# Antibody Fv designs against a YgjP-like metallopeptidase domain-containing protein

Target, from the Parcubacteria group: MSEIKIILKRVRRSRHLRLSIGADGSVLLTRPFWVSEKAARYFLHTKADWLKAQWQKGRASDDNYFRRGGREDYLRNKEKARALVVPRLDYFNQFYNFKFRRLSIRDQRSRWGSCSRNGGLNFNYRLVFLPPNLADYLIVHELCHLGEFNHSPAFWKLVARTIPDYENRRRLLRKL

Starting Fv, numbered sequentially along its heavy (H:) and light (L:) chains: VH: QVQLQESGPGLVAPSQSLSITCTVSGFSLTKYAVNWVRQPPGKGLEWLGMISQRGEPDYNSALKSRLSISKDNSKSQVFLKMNSLHTDDTARYYCARFNKGSMDYWGQGTTLTVSS VL: DIVLTQSPASLSASVGETVTITCRASGNIQDFLAWYQQKQGKSPQLLVYYADKLADGVPSRFSGSGSGTQYSLKINSLQPDDFGSYYCQHATPPYQTFGGGTKLEIK

A model of the two together, with the target as the first chain:
């Protein structure tokens, strides 16, 4: 069983202690700057049963990777996700030469990414915690929507041009 | 208007190292990847590697231990280095622009002879 | 890695004939295939990309076709300038590969 990573953070606009589970399974405790670290650690101790229950829920629900995280987790990881996505998107787009208007990193609760009809690409920040080959598949998936909006046979042909094993990667994504 | 031109030493002794420069014009190395391809006399084309627009190289797996590809965007130059040369490395060496999964513009090539 | 097998290795034909060169991939390459022409003593030149799209300036008597693992380059009404070697190519990140080539000679 992996060690639980605990992150303590002071937040300027916070009025109370807040305990949450990050997308990578870390425990984030945010505190107002007037709350001492000692008081925060005592609070964490009093929440041991709640933490155990939340960990058991998350581990039992393999398909609900998106329920973890939150605004503070997103803000902490947004730039890491951008630093991953931009170079990989540019690399794969050499094989397609599609044009897009903008790229955004989002905290979506139901999907890994999206592509708007006007060329906007959106990616869930949580992909930064995936194995690289799965993140690559998701990046190529949204990139290929610039050529085929619907999930038609033509769309999957586009995906397969750079990710020929995309079906296996989709299967692996479900096992996370 | 798009042009690529290779320059290299011509003749090199076995076990020495090769350095070939590809100078490009009419496009930016920050927008297009560039490939290296060689052709031994009387034989077919062999892909050596590619450098992405962001400067990350991919290599032919059989030659990876001896190859290094780099570039200087400000000089519009791509560099191929190869160590531990054999007579089998005698070939014409090309650089080519990568676009949409293919090589749409090629240099004229430069011949390398590896001989004692 | 994908292996590309071209056939025939060499071909003799007369001006005005129609010829077909084939390229077989060891796995499905989803039409992501290019064709190059190399005249004696010259650099390769792109003819076709995405299996059937002509590169700029290529005469319409050249055509590419195929799907899956089987691809062809057809040259209608051969001209004297068409003799030389032809190569197919595929790129699957992070690797690329060429077919072994087909030499087209004048009969």
């Amino acid at each position: 069983m992996s060690e639980i990573k605990i992150i303590l953070k002071r937040v300027r606009r916070s009025r109370h202690l807040r305990l949450s589970i990050g997308a990578d399974g870390s425990v984030l405790l945010t505190r107002p700057f007037w709350v001492s670290e000692k008081a925060a650690r005592y609070f964490l101790h009093t929440k041991a049963d709640w933490l155990k229950a939340q960990w058991q829920k998350g581990r039992a629900s393999d398909d609900n990777y998106f329920r973890r995280g939150g605004r503070e987790d997103y803000l902490r990881n947004k730039e890491k996700a951008r630093a991953l996505v931009v170079p990989r998107l540019d690399y794969f787009n050499q094989f397609y030469n599609f044009k897009f208007r903008r790229l955004s990193i989002r905290d979506q609760r139901s999907r890994w990414g999206s592509c708007s009809r006007n060329g906007g690409l959106n990616f869930n920040y949580r992909l930064v915690f995936l194995p690289p080959n799965l993140a690559d598949y998701l990046i190529v998936h949204e990139l290929c929507h610039l050529g085929e909006f619907n999930h038609s046979p033509a769309f999957w042909k586009l995906v397969a041009r750079t990710i020929p094993d995309y079906e296996n990667r989709r299967r692996l994504l479900r096992k996370l | 208007q798009v042009q690529l031109q290779e320059s290299g030493p011509g003749l090199v002794a076995p076990s020495q190292s090769l350095s070939i420069t590809c100078t490009v014009s009419g496009f930016s190395l920050t927008k297009y990847a560039v490939n290296w391809v060689r052709q031994p006399p009387g034989k077919g084309l062999e892909w050596l590697g590619m450098i992405s627009q962001r400067g990350e190289p991919d290599y032919n797996s059989a030659l990876k231990s001896r190859l290094s590809i780099s570039k200087d965007n400000s000089k519009s130059q791509v560099f191929l280095k190869m160590n531990s040369l054999h007579t089998d490395d005698t070939a014409r060496y090309y650089c080519a622009r990568f676009n949409k999964g293919s090589m749409d513009y090629w240099g004229q090539g430069t011949t390398l002879t590896v001989s004692s | 890695d994908i292996v590309l097998t071209q056939s025939p290795a060499s071909l003799s034909a007369s001006v005005g004939e129609t010829v077909t060169i084939t390229c077989r991939a060891s796995g499905n390459i989803q039409d992501f295939l290019a064709w190059y022409q190399q005249k004696q003593g010259k650099s390769p030149q792109l003819l076709v990309y995405y299996a059937d799209k002509l590169a700029d300036g290529v005469p319409s008597r050249f055509s590419g076709s195929g799907s899956g693992t089987q691809y062809s380059l057809k040259i209608n009404s051969l001209q004297p300038d068409d003799f030389g070697s032809y190569y197919c190519q595929h790129a699957t990140p992070p690797y690329q590969t060429f077919g072994g080539g087909t030499k087209l000679e004048i009969k």

All structures and binding effects here are computed predictions, not measurements.

## H:F98A/H:K100T

In CDR-H3, H:F98 rests against target Q94 and F95, while H:K100 shares a backbone hydrogen bond with Q94. Replacing them with alanine and threonine ranks far lower than the start, which remains the incumbent. No reliable pose emerges. Losing the aromatic ring may leave a cavity, but neither replacement is tested alone.

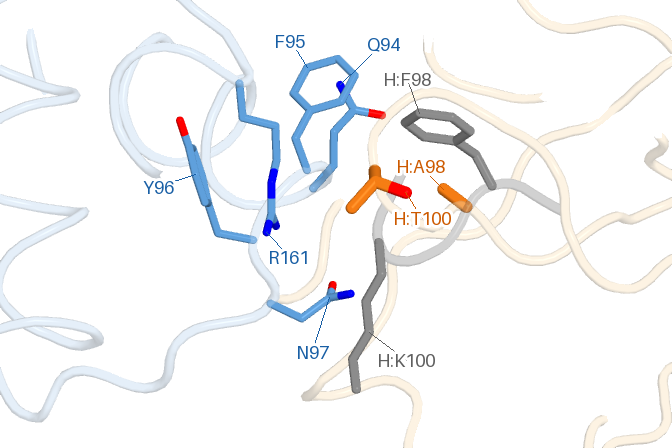
H:F98A/H:K100T near target Q94 and F95, with old side chains gray, new ones orange and target residues blue. Only one of the repeated predictions is pictured each time, with dashes for its possible hydrogen bonds; a bond that most other predictions lack is treated as absent in the text.

## H:G101H

Histidine replaces a CDR-H3 glycine that grazes target Q94 and F95. The design underperforms heavily in silico and cannot be placed with confidence. The loop may need glycine's flexibility, or may lack room for a ring.

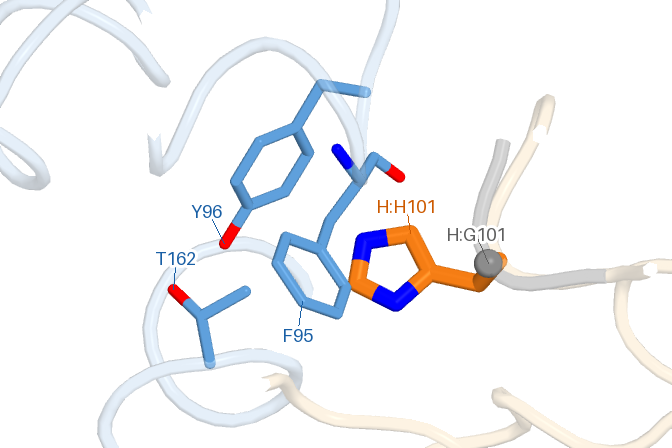
H:G101H laid onto the incumbent's pose, with target F95, Y96 and T162.

## L:Q30H

L:Q30 in CDR-L1 contacts target A160 and hydrogen-bonds to R161 through its own backbone. With histidine, the modelled interface improves, and this design becomes the incumbent. The ring keeps the A160 contact, but the hydrogen bond disappears, as does L:P93's contact with target F92. These changes do not explain the gain.

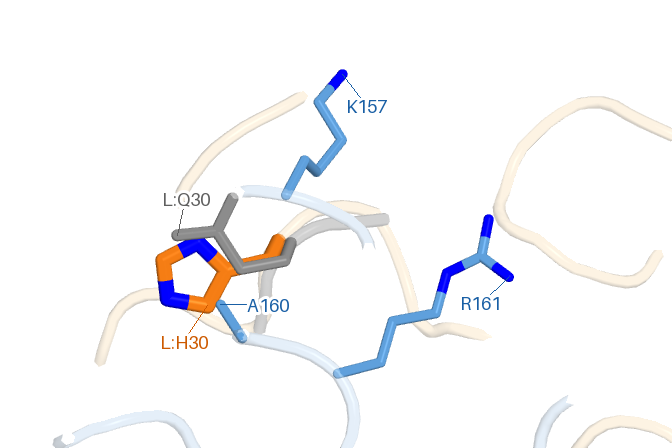
L:Q30H beside target K157, A160 and R161.

## H:E56L

Leucine takes the place of a CDR-H2 glutamate in marginal contact with target R88. The design ranks lower, so glutamate stays. Leucine finds no stable partner, although L:P93 regains target F92. A negative charge near arginine may help even without a salt bridge.

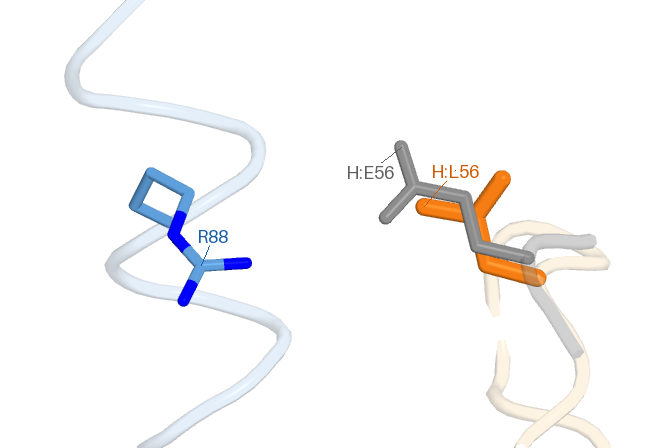
H:E56L with target R88.

## H:R54Y

H:R54 in CDR-H2 lies against target P87 and D90 and forms a salt bridge with the latter. Tyrosine here underperforms in silico, leaving the incumbent unchanged. It touches both residues and hydrogen-bonds to D90, while H:Q53 loses a backbone hydrogen bond to target Q94. In this background, the neutral bond may not repay those two lost interactions.

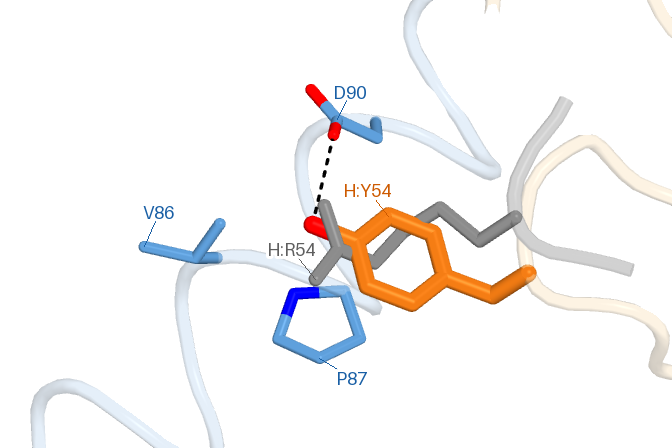
H:R54Y alongside target V86, P87 and D90.

## H:K100F

In the incumbent, H:K100 touches target N97 as well as bonding to the Q94 backbone. With phenylalanine, the modelled interface deteriorates. The ring meets target Y96 and R161 instead, and both earlier contacts vanish. Accommodating it may pull the CDR-H3 backbone out of position, and lysine is retained.

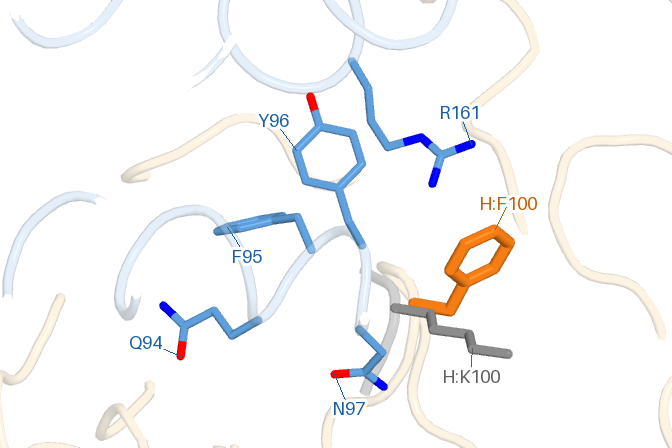
H:K100F among target Q94, Y96, N97 and R161.

## L:Y50M/L:P93F

L:Y50 in CDR-L2 hydrogen-bonds to the target's F95 backbone and to R161, which it also leans on. L:P93 in CDR-L3 sits against target Y91, F95 and T162. The double replacement ranks far lower and yields no dependable pose. Methionine lacks tyrosine's hydroxyl, and phenylalanine may crowd the space proline fills, so either could be responsible.

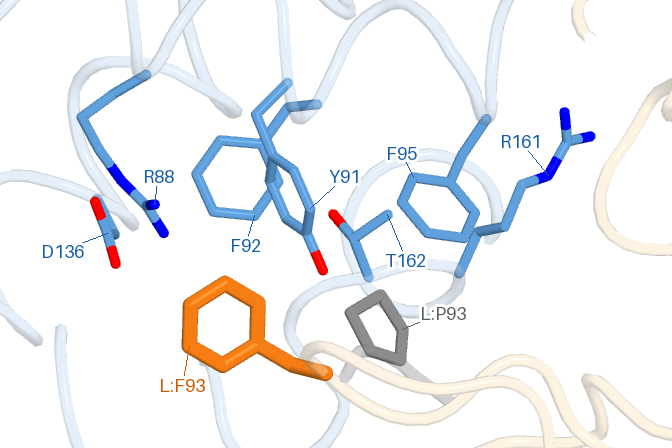
L:P93F with target Y91, F92, F95 and T162.

## L:D31G

Glycine replaces a CDR-L1 aspartate that forms a salt bridge with target K157. The design ranks about level with the incumbent and is not adopted. Glycine only brushes K157, while L:P93 recovers target F92. The salt bridge may contribute little, as is common for exposed ion pairs, or the recovered packing may offset its loss.

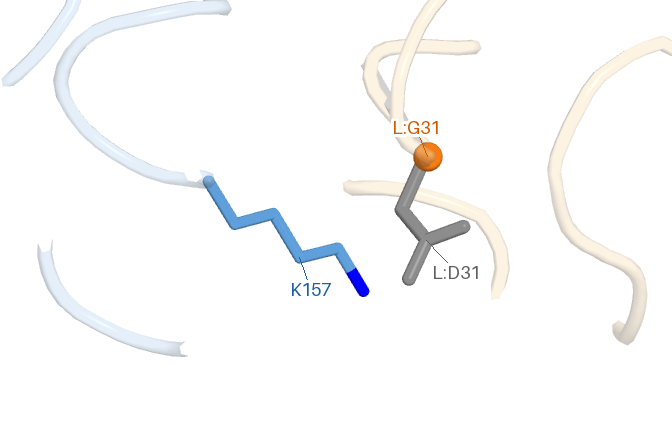
L:D31G next to target K157.

## H:S52A

H:S52 in CDR-H2 makes only glancing contact with target Y91 and Q94. Alanine outperforms it in silico and is carried forward. The methyl group settles against Y91, suggesting that a small nonpolar group suits this aromatic neighbor better than a hydroxyl does.

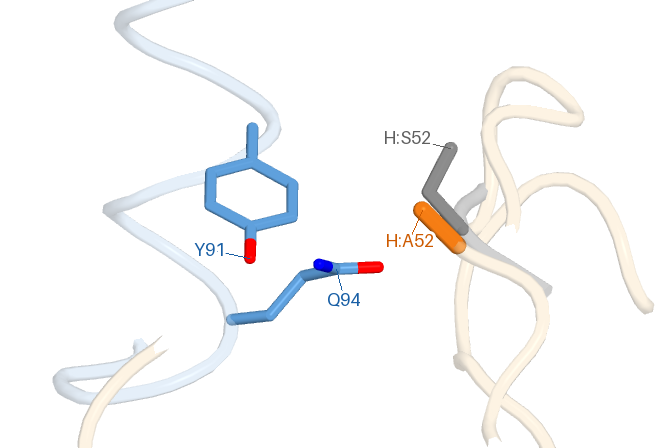
H:S52A near target Y91 and Q94.

## H:R54Y/L:F32M

Tyrosine again replaces the arginine that contacts target P87 and pairs with D90, while methionine replaces L:F32, a CDR-L1 ring against target F95 and R161. The modelled interface improves, and both replacements enter the incumbent.

H:Y54 now spans target V86, P87 and D90, and L:M32 keeps both of phenylalanine's partners. The backbone of H:A33 gains a hydrogen bond to target Q94 as that of H:Q53 loses one. H:Q53 also adds packing against target D90, and L:Y50 loses its hydrogen bond to target R161.

Since H:R54Y alone ranks lower, flexible methionine may let the interface settle in a way that suits tyrosine. However, H:S52A is also present now, so the credit cannot be assigned to one replacement.

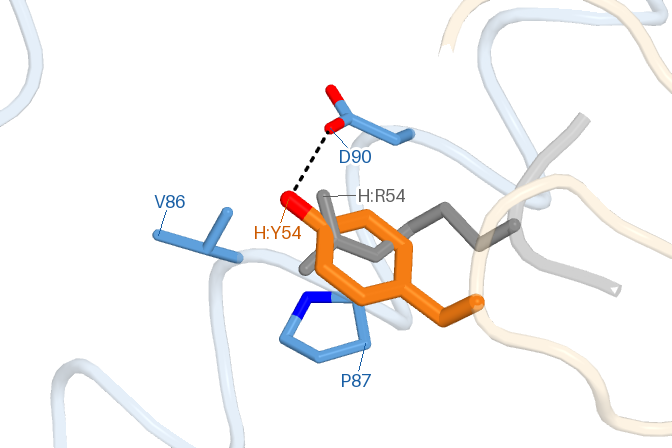
H:R54Y from the paired design, with target V86, P87 and D90.

## H:K100I/L:T92Y

H:K100 holds the target's Q94 backbone and touches N97, while L:T92 in CDR-L3 skims target R161, T162 and P164. With isoleucine and tyrosine, the design underperforms by a wide margin in silico, and its pose is uncertain. Beta branching could distort CDR-H3, or tyrosine could be too bulky, but the effects cannot be separated.

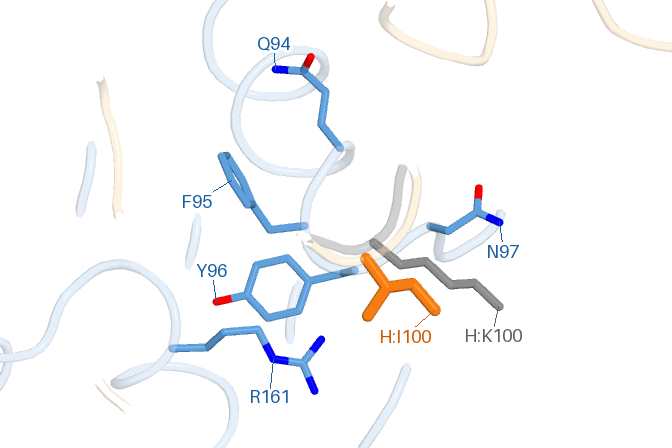
H:K100I near target Q94, Y96 and N97.

## H:Q53P

H:Q53 in CDR-H2 contacts target D90 and Q94 and hydrogen-bonds to the D90 backbone. The proline design ranks higher and takes over as incumbent. Only the Q94 packing survives at this position, so contacts do not account for the gain. Proline may hold the loop in a favorable shape.

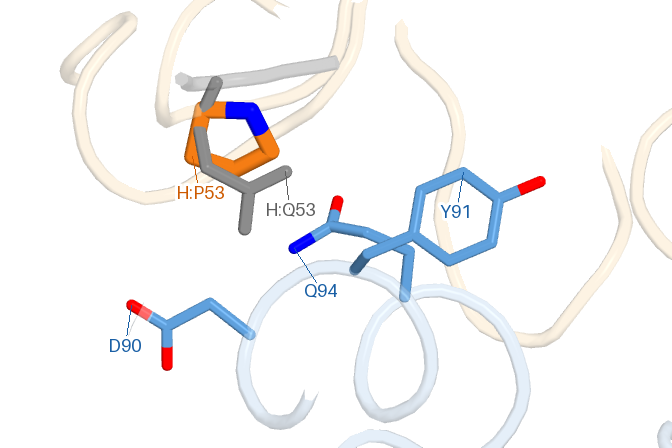
H:Q53P beside target D90, Y91 and Q94.

## H:Y54E

Glutamate replaces the tyrosine lying across target V86, P87 and D90. The modelled interface deteriorates sharply, and tyrosine stays. Glutamate reaches only P87, although L:Y50 gains a hydrogen bond to the target's Y96 backbone. Reduced packing and repulsion from D90, which neither arginine nor tyrosine would face, are likely causes.

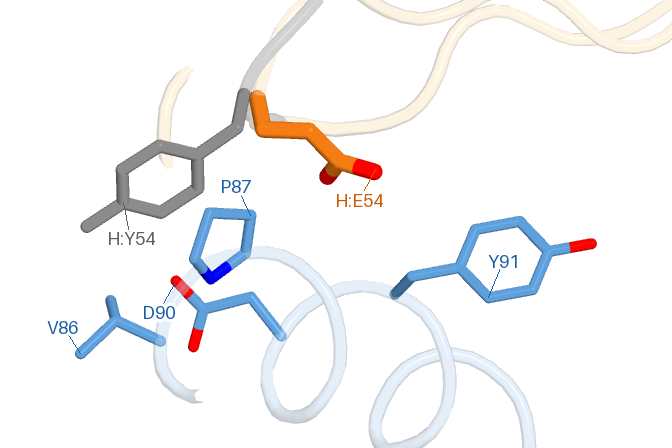
H:Y54E with target V86, P87, D90 and Y91.

## H:K31H

H:K31 in CDR-H1 hydrogen-bonds to target Q94 through its backbone. Histidine performs about equally in silico, so the incumbent keeps lysine. The bond persists, which fits an interaction that depends little on the side chain.

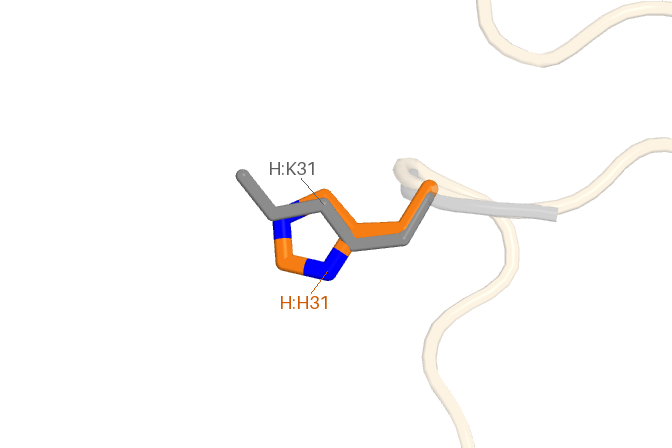
H:K31H, with no target residue close enough to be drawn.

## L:P93Q

L:P93 now nestles among target Y91, F92, F95 and T162. Glutamine in its place ranks lower and is dropped. It retains Y91 and F92 and hydrogen-bonds to the T162 backbone, but gives up F95, while L:T92 loses target P164. This largely aromatic patch probably prefers a compact nonpolar ring.

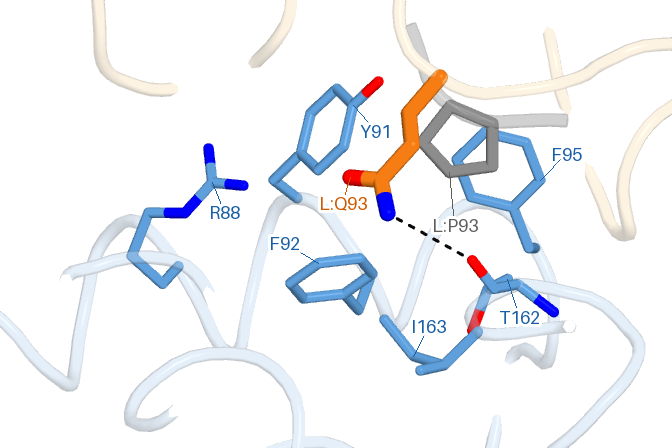
L:P93Q among target Y91, F92, F95 and T162.

## L:Y50D/L:P93E

Acidic residues replace L:Y50, which bonds to the target's F95 backbone and rests on R161, and L:P93, which contacts that same aromatic patch. The design underperforms severely in silico, with no trustworthy pose. Lost tyrosine contacts and a charge buried among aromatics are both plausible causes, though neither is isolated.

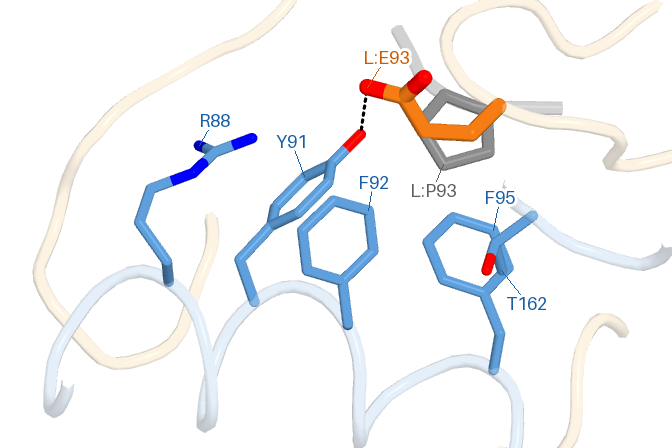
L:P93E near target Y91, F92, F95 and T162.

## L:A91D

Aspartate replaces a CDR-L3 alanine in light contact with target F95 and R161. This design ranks far lower, and no convincing complex is predicted. Despite the nearby arginine, a larger, charged group may be hard to fit and desolvate beside F95.

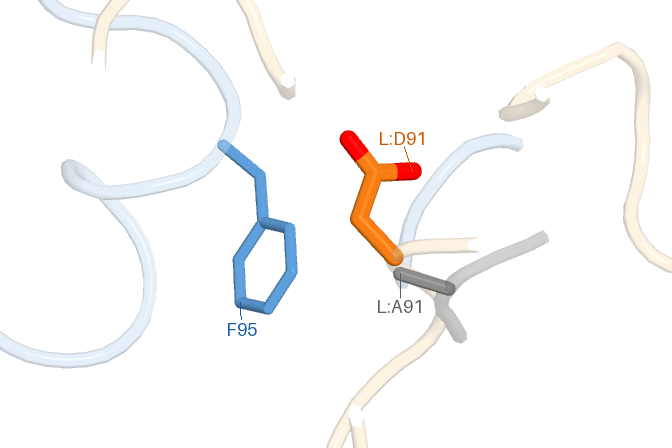
L:A91D beside target F95.

## H:S52A/H:Q53P/H:R54Y/L:Q30H/L:F32M

The best design carries these five replacements, ranks far higher than the start and has a confidently predicted interface.

Its sequence: VH: QVQLQESGPGLVAPSQSLSITCTVSGFSLTKYAVNWVRQPPGKGLEWLGMIAPYGEPDYNSALKSRLSISKDNSKSQVFLKMNSLHTDDTARYYCARFNKGSMDYWGQGTTLTVSS VL: DIVLTQSPASLSASVGETVTITCRASGNIHDMLAWYQQKQGKSPQLLVYYADKLADGVPSRFSGSGSGTQYSLKINSLQPDDFGSYYCQHATPPYQTFGGGTKLEIK

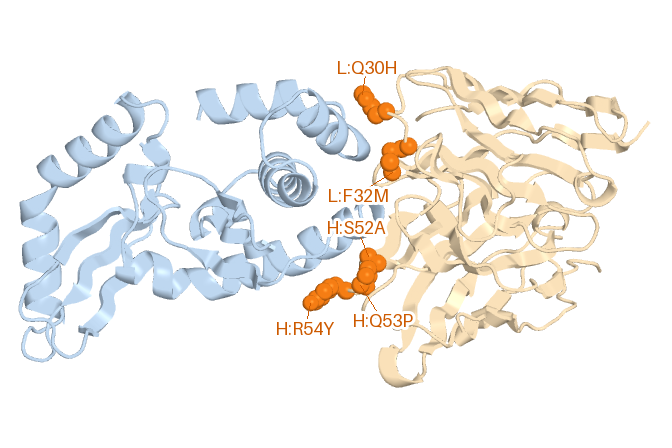
The final complex, with the target pale blue, the binder pale orange and side chains that differ from the start as orange spheres.

The predictions favor a binder centered on the target's helical Y91, Q94 and F95. Target Q94 hydrogen-bonds with the backbones of H:K31, H:A33, H:K100 and H:G101, so loop shape probably matters as much as side-chain chemistry. The best model keeps aromatic H:F98 against Q94 and F95, lysine at H:100 and glycine at H:101. H:D58 and H:N99 add hydrogen bonds to target Y91 and N97 respectively, though neither position is varied.

In CDR-H2, the predictions favor small nonpolar H:A52, rigid H:P53 and acidic H:E56. Tyrosine at H:54 covers target V86, P87 and D90, but comes out ahead only in the company of H:A52 and L:M32.

On the light chain, they favor compact L:P93 in the target's aromatic patch, small L:A91 nearby, and histidine at L:30 against target A160 and P164. Nonpolar L:M32 and hydrogen-bonding L:Y50 both engage target F95 and R161. The side chains at H:31 and L:31 appear more tolerant.

The predictions disfavor acids at H:54 and L:91, histidine's bulk at H:101, phenylalanine at H:100, leucine at H:56 and a long polar side chain at L:93. Across these designs, close fit appears a better guide to predicted binding than any individual side-chain hydrogen bond or salt bridge.